# Shaping a nanobody against a Nitrospira HPt protein

The target is an HPt domain-containing protein from Nitrospira, possibly represented here by a single domain. The binding site lies on helices and mixes hydrophobic and charged side chains.

Target sequence: MSEYAAILDLPAALNRLDGDKELFLTLAGMFLERTVQDIVSIRAALDAHDLPRLAKEAHRLKGSAMEFCAAPMVEAAKQLEHSARSGVANDMSVLYGTMQQELDRLTTALEAIIHTGFPE

Starting nanobody: QVQLVESGGGLVQAGGSLRLSCAASGSISDSPNLGWYRQAPGKQRDFLAVIFPLGSTRYADSVKGRFTISRDNAKNTAYLQMNSLKVEDTAVYYCAALELDDGLHYYWGQGTQVTVSS

Co-folded model of the target and the binder:
Amino acid sequence: MSEYAAILDLPAALNRLDGDKELFLTLAGMFLERTVQDIVSIRAALDAHDLPRLAKEAHRLKGSAMEFCAAPMVEAAKQLEHSARSGVANDMSVLYGTMQQELDRLTTALEAIIHTGFPE
Amino acid sequence: QVQLVESGGGLVQAGGSLRLSCAASGSISDSPNLGWYRQAPGKQRDFLAVIFPLGSTRYADSVKGRFTISRDNAKNTAYLQMNSLKVEDTAVYYCAALELDDGLHYYWGQGTQVTVSS
Repeated sequence: MSEYAAILDLPAALNRLDGDKELFLTLAGMFLERTVQDIVSIRAALDAHDLPRLAKEAHRLKGSAMEFCAAPMVEAAKQLEHSARSGVANDMSVLYGTMQQELDRLTTALEAIIHTGFPE
Repeated sequence: QVQLVESGGGLVQAGGSLRLSCAASGSISDSPNLGWYRQAPGKQRDFLAVIFPLGSTRYADSVKGRFTISRDNAKNTAYLQMNSLKVEDTAVYYCAALELDDGLHYYWGQGTQVTVSS
């Protein structure tokens, strides 16, 4: 089963939860509800050049994505967090765009799992 | 430290209704994810329902249409309205608070007994 493998390691994510599919779906719902506000908060910090806030928000999103074993999303959030903490902001808008892309991929996969069930 | 206090349990005849309450307090977010679980003797704790801060919900298939979860965000309180109760609904009902911040955290209440008699 590899339908979502480019987005998250679903077997690993379930294993972290001792195979508890209902808990996984609950966490997915929690993530989906929060993510609209997360994007707004990150964009606001970027626009205000508030690097400590940007780093904090990116770190928070990174930790959430780790619960789903979503390596591409984790890496995108990590790159944005690192850039914000270092103050070397050569292309922070590009890093934000990459993170937004990966977040959209992850949220789409989670929505599909919630509505159509776990893949075989 | 986080505290969850369930109330509203008791004895009810089959076909009847009960409303459970769960008040969350302590070192918890202003708007936690609140859920209800139950555990019958000798069985694992089963998920029933969760309500998210913005009001969306999830239900276990076994209780859809009979149970309704709601919340009062100002009080950090969730309610479980249980209708058309059956003898198999007899269990200890537990409130849970779940937070996803930089990782998953969850907390449990002590539980309230619901007994459905025929």

Numbering runs sequentially along each chain, without an antibody numbering scheme. All structures and binding changes are computed predictions, unconfirmed by measurement. Each design is made from and compared with the baseline, the best design so far.

## 1. Leu104Phe

What does Leu104Phe do in the nanobody's CDR3 loop?

Prediction: It is expected to hurt binding. The ring keeps leucine's contact with target Leu27 and adds packing against Glu67 and Phe68, but the backbone hydrogen bond to Glu67 disappears, perhaps outweighing those gains.

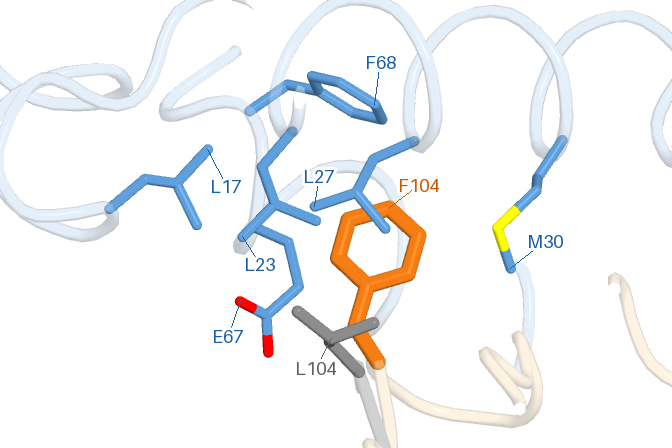
Leu104Phe, with the old side chain gray, the new one orange, and target residues including Leu27, Glu67 and Phe68 blue. Only one of the repeated predictions is pictured each time, with dashes for its possible hydrogen bonds; only those that persist from model to model count as bonds in the text.

## 2. Leu54Phe, Arg58Ala, Leu104Arg

How do Leu54Phe and Arg58Ala in CDR2 fare alongside Leu104Arg?

Prediction: Predicted affinity decreases sharply, and the nanobody cannot be placed reliably. Alanine cannot keep arginine's salt bridge to target Glu22, and Arg104 would bring charge toward hydrophobic target Leu27, but the mutations' effects cannot be separated.

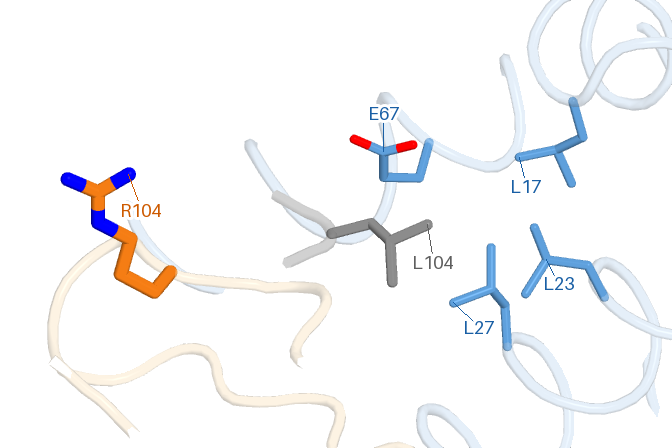
Leu104Arg, overlaid on the baseline pose, near target Leu23, Leu27 and Glu67.

## 3. Arg58Ile

What follows from Arg58Ile alone?

Prediction: The design is predicted to bind more weakly. Isoleucine touches target Leu25 and Thr26 but gives up the Glu22 salt bridge. Binder Asp61 now lies near that glutamate, suggesting repulsion, and binder Leu54 loses its backbone hydrogen bond to target Glu33.

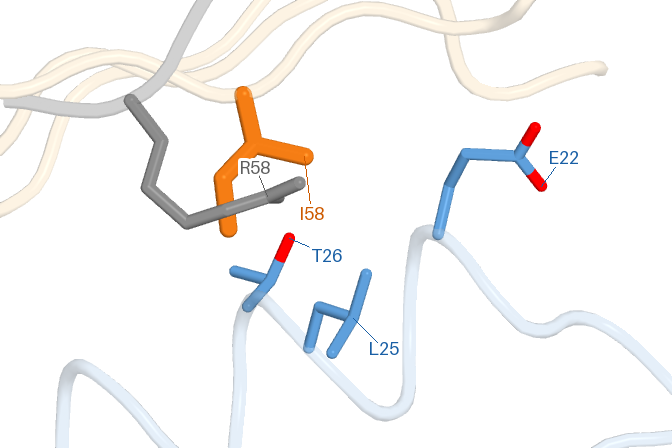
Arg58Ile beside target Glu22, Leu25 and Thr26.

## 4. Arg58Phe

How does the aromatic mutation Arg58Phe compare with the baseline?

Prediction: By the model, it is far less likely to bind. No dependable pose emerges, though losing the positive partner of target Glu22 is again a plausible cause.

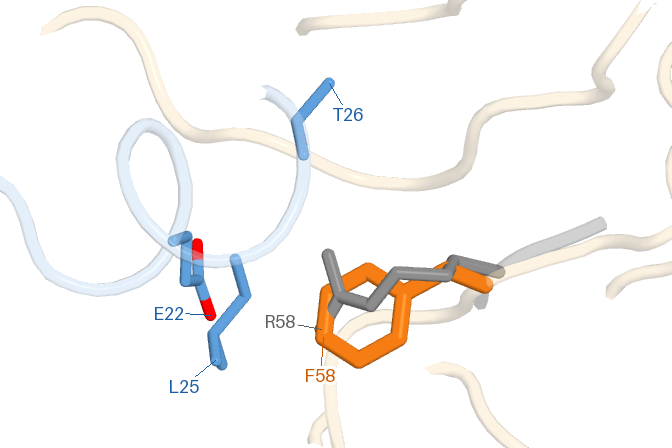
Arg58Phe with target Glu22, Leu25 and Thr26.

## 5. Leu104Met

What happens when Leu104Met puts a flexible side chain in CDR3?

Prediction: It is predicted to impair binding. Methionine keeps the target Leu27 contact and the backbone bond to Glu67 while reaching Leu17 and Leu23. Binder Val50 loses touch with target Thr26, but the contacts do not clearly explain the decline.

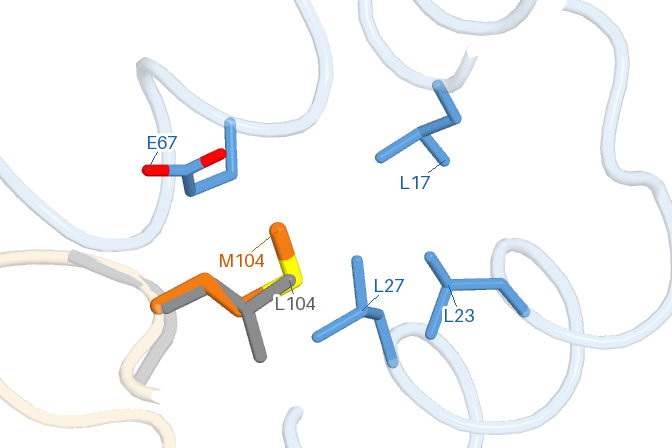
Leu104Met among target Leu17, Leu23, Leu27 and Glu67.

## 6. Leu98Phe

What is the effect of Leu98Phe, earlier in CDR3?

Prediction: This design is predicted to bind more tightly and becomes the baseline. Leucine rests only on target Met30, whereas phenylalanine also reaches Leu23 and Thr26. Binder Leu100 gains contact with target Leu27 too. The broader ring probably covers this largely hydrophobic surface more fully.

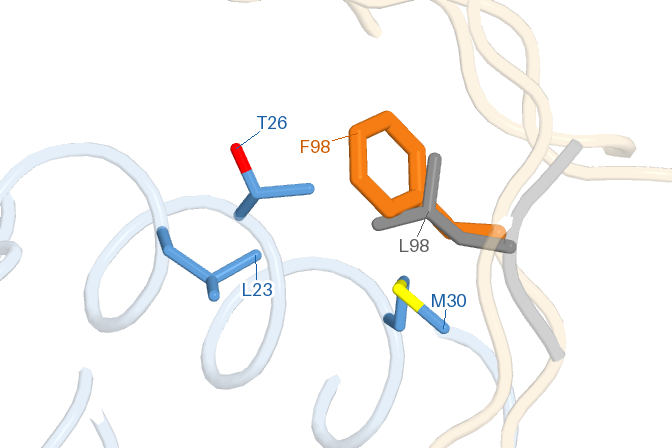
Leu98Phe beside target Leu23, Thr26 and Met30.

## 7. Phe52Tyr, Leu54His, Leu100Phe

What comes of combining CDR2's Phe52Tyr and Leu54His with CDR3's Leu100Phe?

Prediction: Together they are expected to hurt binding. Tyr52 adds a hydrogen bond to the backbone of target Thr26, while His54 lacks leucine's backbone bond to target Glu33. Phe100 trades target Phe31 and Ser64 for Glu67 and Phe68. No single mutation can be blamed.

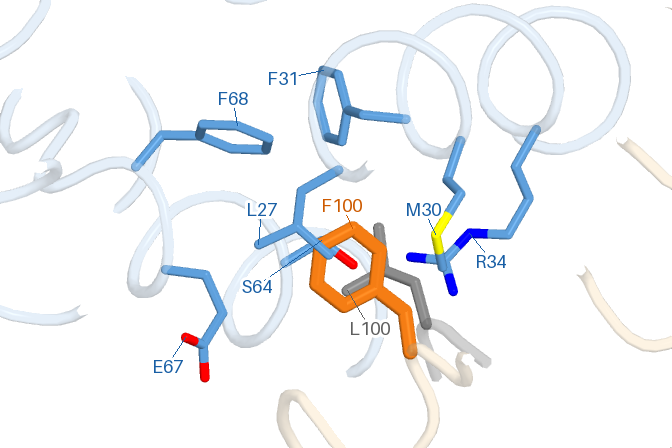
Leu100Phe with target residues including Phe31, Ser64, Glu67 and Phe68.

## 8. Glu99Arg

What does the CDR3 charge reversal Glu99Arg do?

Prediction: Predicted affinity decreases. Either side chain only grazes target Met30, so the effect may be indirect. Binder Ser56 loses its hydrogen bond to target Glu33, and binder Phe98 and Leu100 lose contact with target Thr26 and Leu27, respectively.

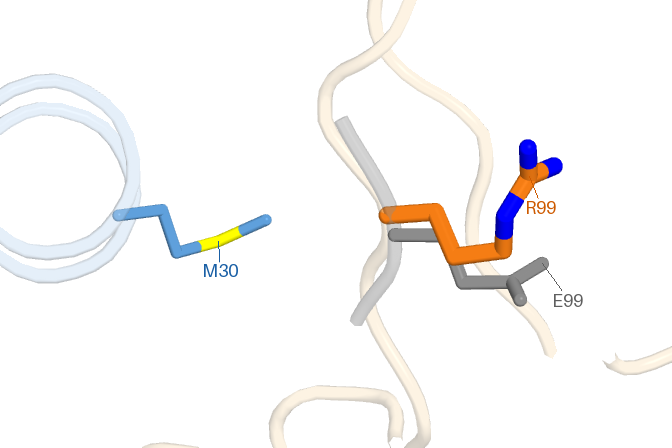
Glu99Arg near target Met30.

## 9. Phe52Ser

How does binding respond to Phe52Ser in CDR2?

Prediction: Predicted affinity is about unchanged, and the baseline stays. The ring's packing on target Gly29, Met30 and Glu33 gives way to a hydrogen bond to Glu33. That bond may compensate, although backbone bonds from binder Leu54 to target Glu33 and binder Asp101 to target Ser64 also go.

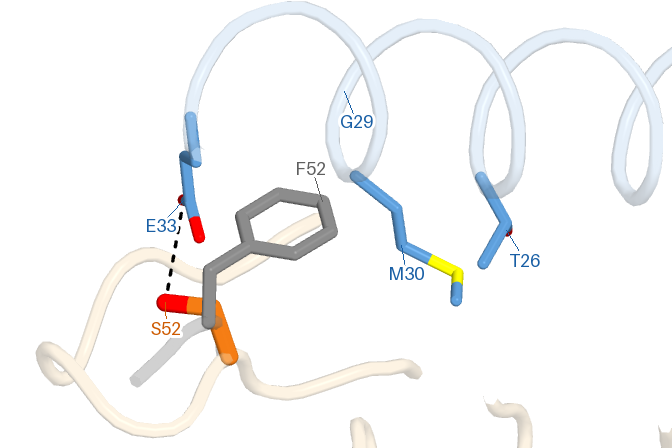
Phe52Ser beside target Thr26, Gly29, Met30 and Glu33.

## 10. Phe52Met

What about Phe52Met at the same position?

Prediction: The model makes this design less likely to bind. Methionine retains only the contact with target Gly29, and binder Leu54 and Ser56 both lose hydrogen bonds to target Glu33. Unlike serine, it offers no replacement bond, which may explain the difference.

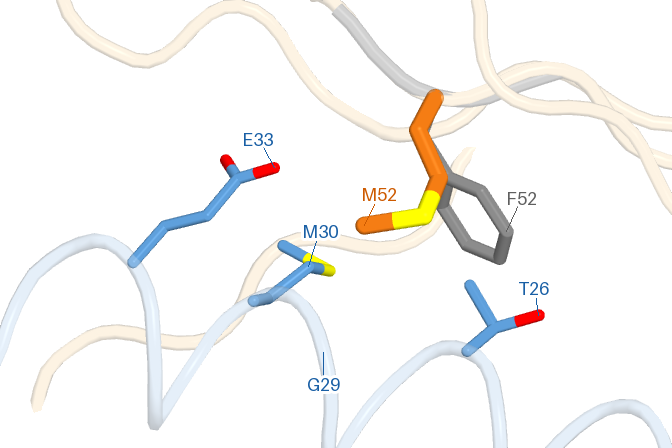
Phe52Met near target Gly29, Met30 and Glu33, with the old binder overlaid on the new pose.

## 11. Leu54Val, Ser56Tyr, Leu100Phe

How do Leu54Val and Ser56Tyr in CDR2 fare with Leu100Phe?

Prediction: They are predicted to impair binding severely, leaving no trustworthy pose. In the baseline, Leu54 and Ser56 engage target Glu33, and Leu100 lies against target Phe31 and its neighbors. The added rings might crowd these areas, but the cause is unresolved.

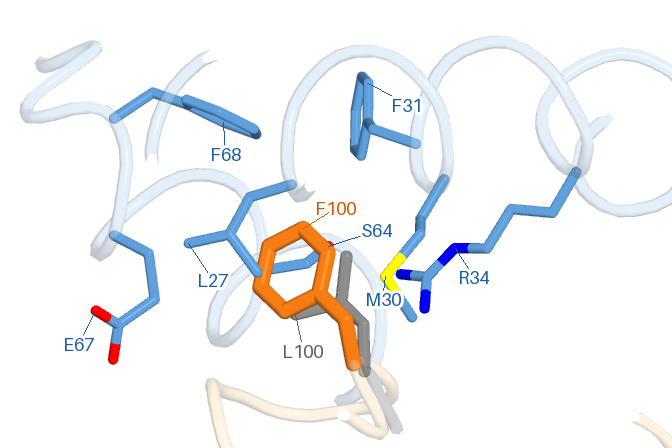
Leu100Phe with target residues including Leu27, Met30, Phe31 and Ser64.

## 12. Leu104Phe, His105Lys, Tyr106Glu

What results from the adjacent CDR3 mutations Leu104Phe, His105Lys and Tyr106Glu?

Prediction: Predicted affinity increases, and all three enter the baseline. Phe104 keeps leucine's contacts with target Leu23 and Leu27, adds Leu17, Met30 and Glu67, and preserves the backbone bond to Glu67. Lys105 makes no lasting contact, and Glu106 only brushes target Leu23.

Leu104Phe alone loses that bond in design 1. Its fit therefore seems to depend on context, whether binder Phe98, the new neighbors or both.

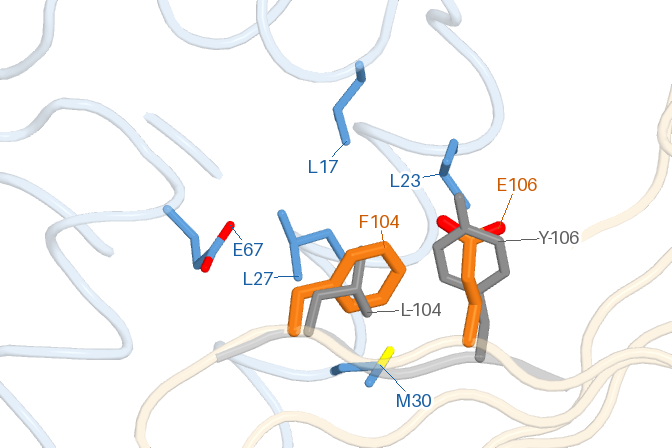
Leu104Phe and Tyr106Glu with target Leu17, Leu23, Leu27, Met30 and Glu67.

## 13. Gly55Gln

What happens when Gly55Gln adds a side chain to CDR2?

Prediction: It is expected to neither help nor hurt, and is not kept. Neither residue steadily touches the target, which fits that outcome.

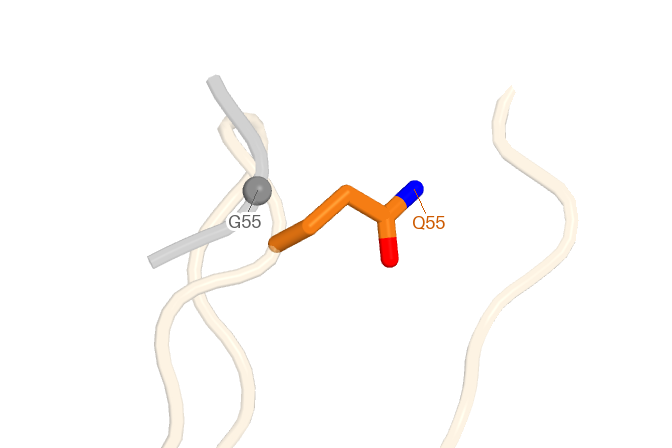
Gly55Gln, with no target residue close enough to draw.

## 14. Arg58Leu, Phe98Leu, Phe104Tyr

What do Arg58Leu, Phe98Leu and Phe104Tyr do across CDR2 and CDR3?

Prediction: The design is predicted to bind far more weakly, and its placement is uncertain. It removes the charge that pairs with target Glu22, reverses design 6, and adds a hydroxyl to a ring lying among target leucines. Any of these could contribute.

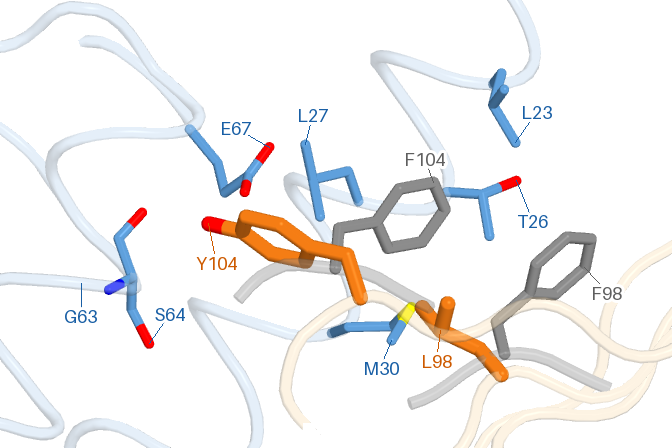
Phe104Tyr and Phe98Leu, overlaid on the baseline pose, near target Leu23, Thr26, Leu27, Met30 and Glu67.

## 15. Pro53Ser

How does Pro53Ser in CDR2 affect binding?

Prediction: It is expected to help and joins the baseline. Proline scarcely reaches target Glu33, while serine forms a backbone hydrogen bond to it. Proline has no backbone NH, so replacing it plausibly supplies a donor for the glutamate.

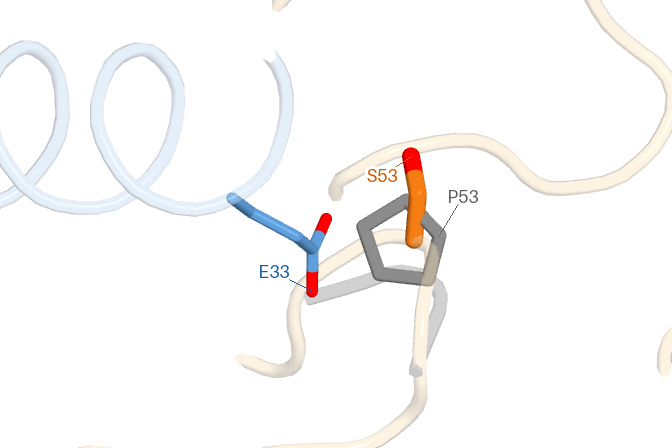
Pro53Ser beside target Glu33.

## 16. Leu54Thr

What does Leu54Thr do next door?

Prediction: The design is predicted to bind about as tightly, so the baseline stands. Threonine still lies against target Glu33 and hydrogen-bonds to it, but the backbone bonds from binder positions 53 and 54 are lost. The exchange may roughly balance.

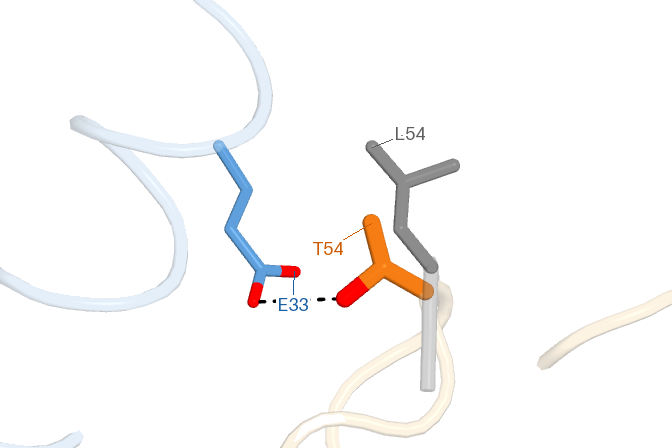
Leu54Thr beside target Glu33.

## 17. Phe104Ile

What follows from Phe104Ile in CDR3?

Prediction: Predicted affinity decreases, and the mutation is dropped. Isoleucine still touches target Leu27 and Glu67 but loses Leu17, Leu23, Met30 and the backbone bond to Glu67. A new backbone bond from binder Asp101 to target Ser64 apparently cannot make up the difference.

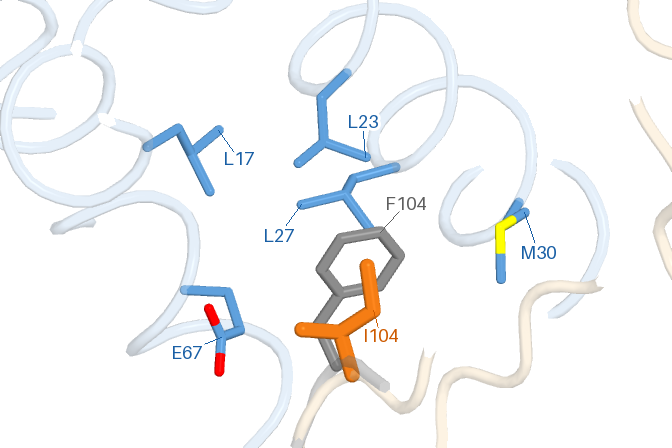
Phe104Ile with target Leu17, Leu23, Leu27, Met30 and Glu67.

## The resulting nanobody

Design 15 is the best overall, carrying Pro53Ser, Leu98Phe, Leu104Phe, His105Lys and Tyr106Glu. It is predicted to bind far more tightly than the start, with a confidently modelled interface.

Final sequence: QVQLVESGGGLVQAGGSLRLSCAASGSISDSPNLGWYRQAPGKQRDFLAVIFSLGSTRYADSVKGRFTISRDNAKNTAYLQMNSLKVEDTAVYYCAAFELDDGFKEYWGQGTQVTVSS

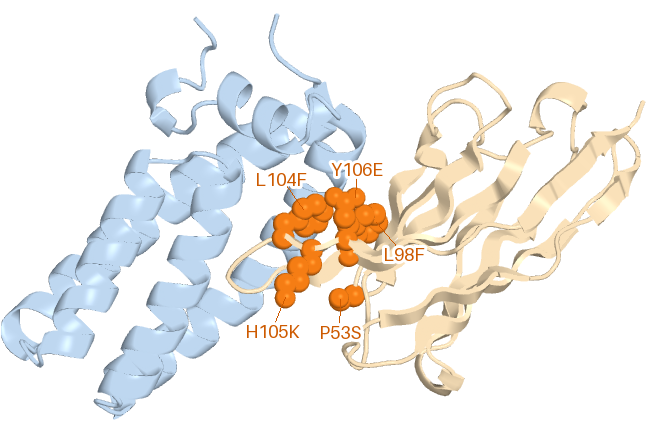
The final complex, with the target pale blue, the binder pale orange and the mutated side chains as orange spheres.

## What this target wants

The predictions favor hydrophobic CDR3 side chains over target Leu23, Leu27 and Met30: phenylalanine at binder position 98, leucine at 100, and phenylalanine at 104, the last supported only alongside Phe98, Lys105 and Glu106.

Around that patch, they favor polar partners for the target's charges. Binder Arg58 pairs with target Glu22, and binder Asp101, never mutated here, pairs with target Arg60. Backbone hydrogen bonds link binder Ser53 and Leu54 to target Glu33, Leu100 and Asp101 to target Arg34, and Phe104 to target Glu67.

Individually, serine at binder position 52, threonine at 54 and glutamine at 55 appear tolerated. The predictions argue against replacing Arg58, and against methionine at 52, proline at 53, arginine at 99, methionine or isoleucine at 104, and the tested combinations containing Phe100.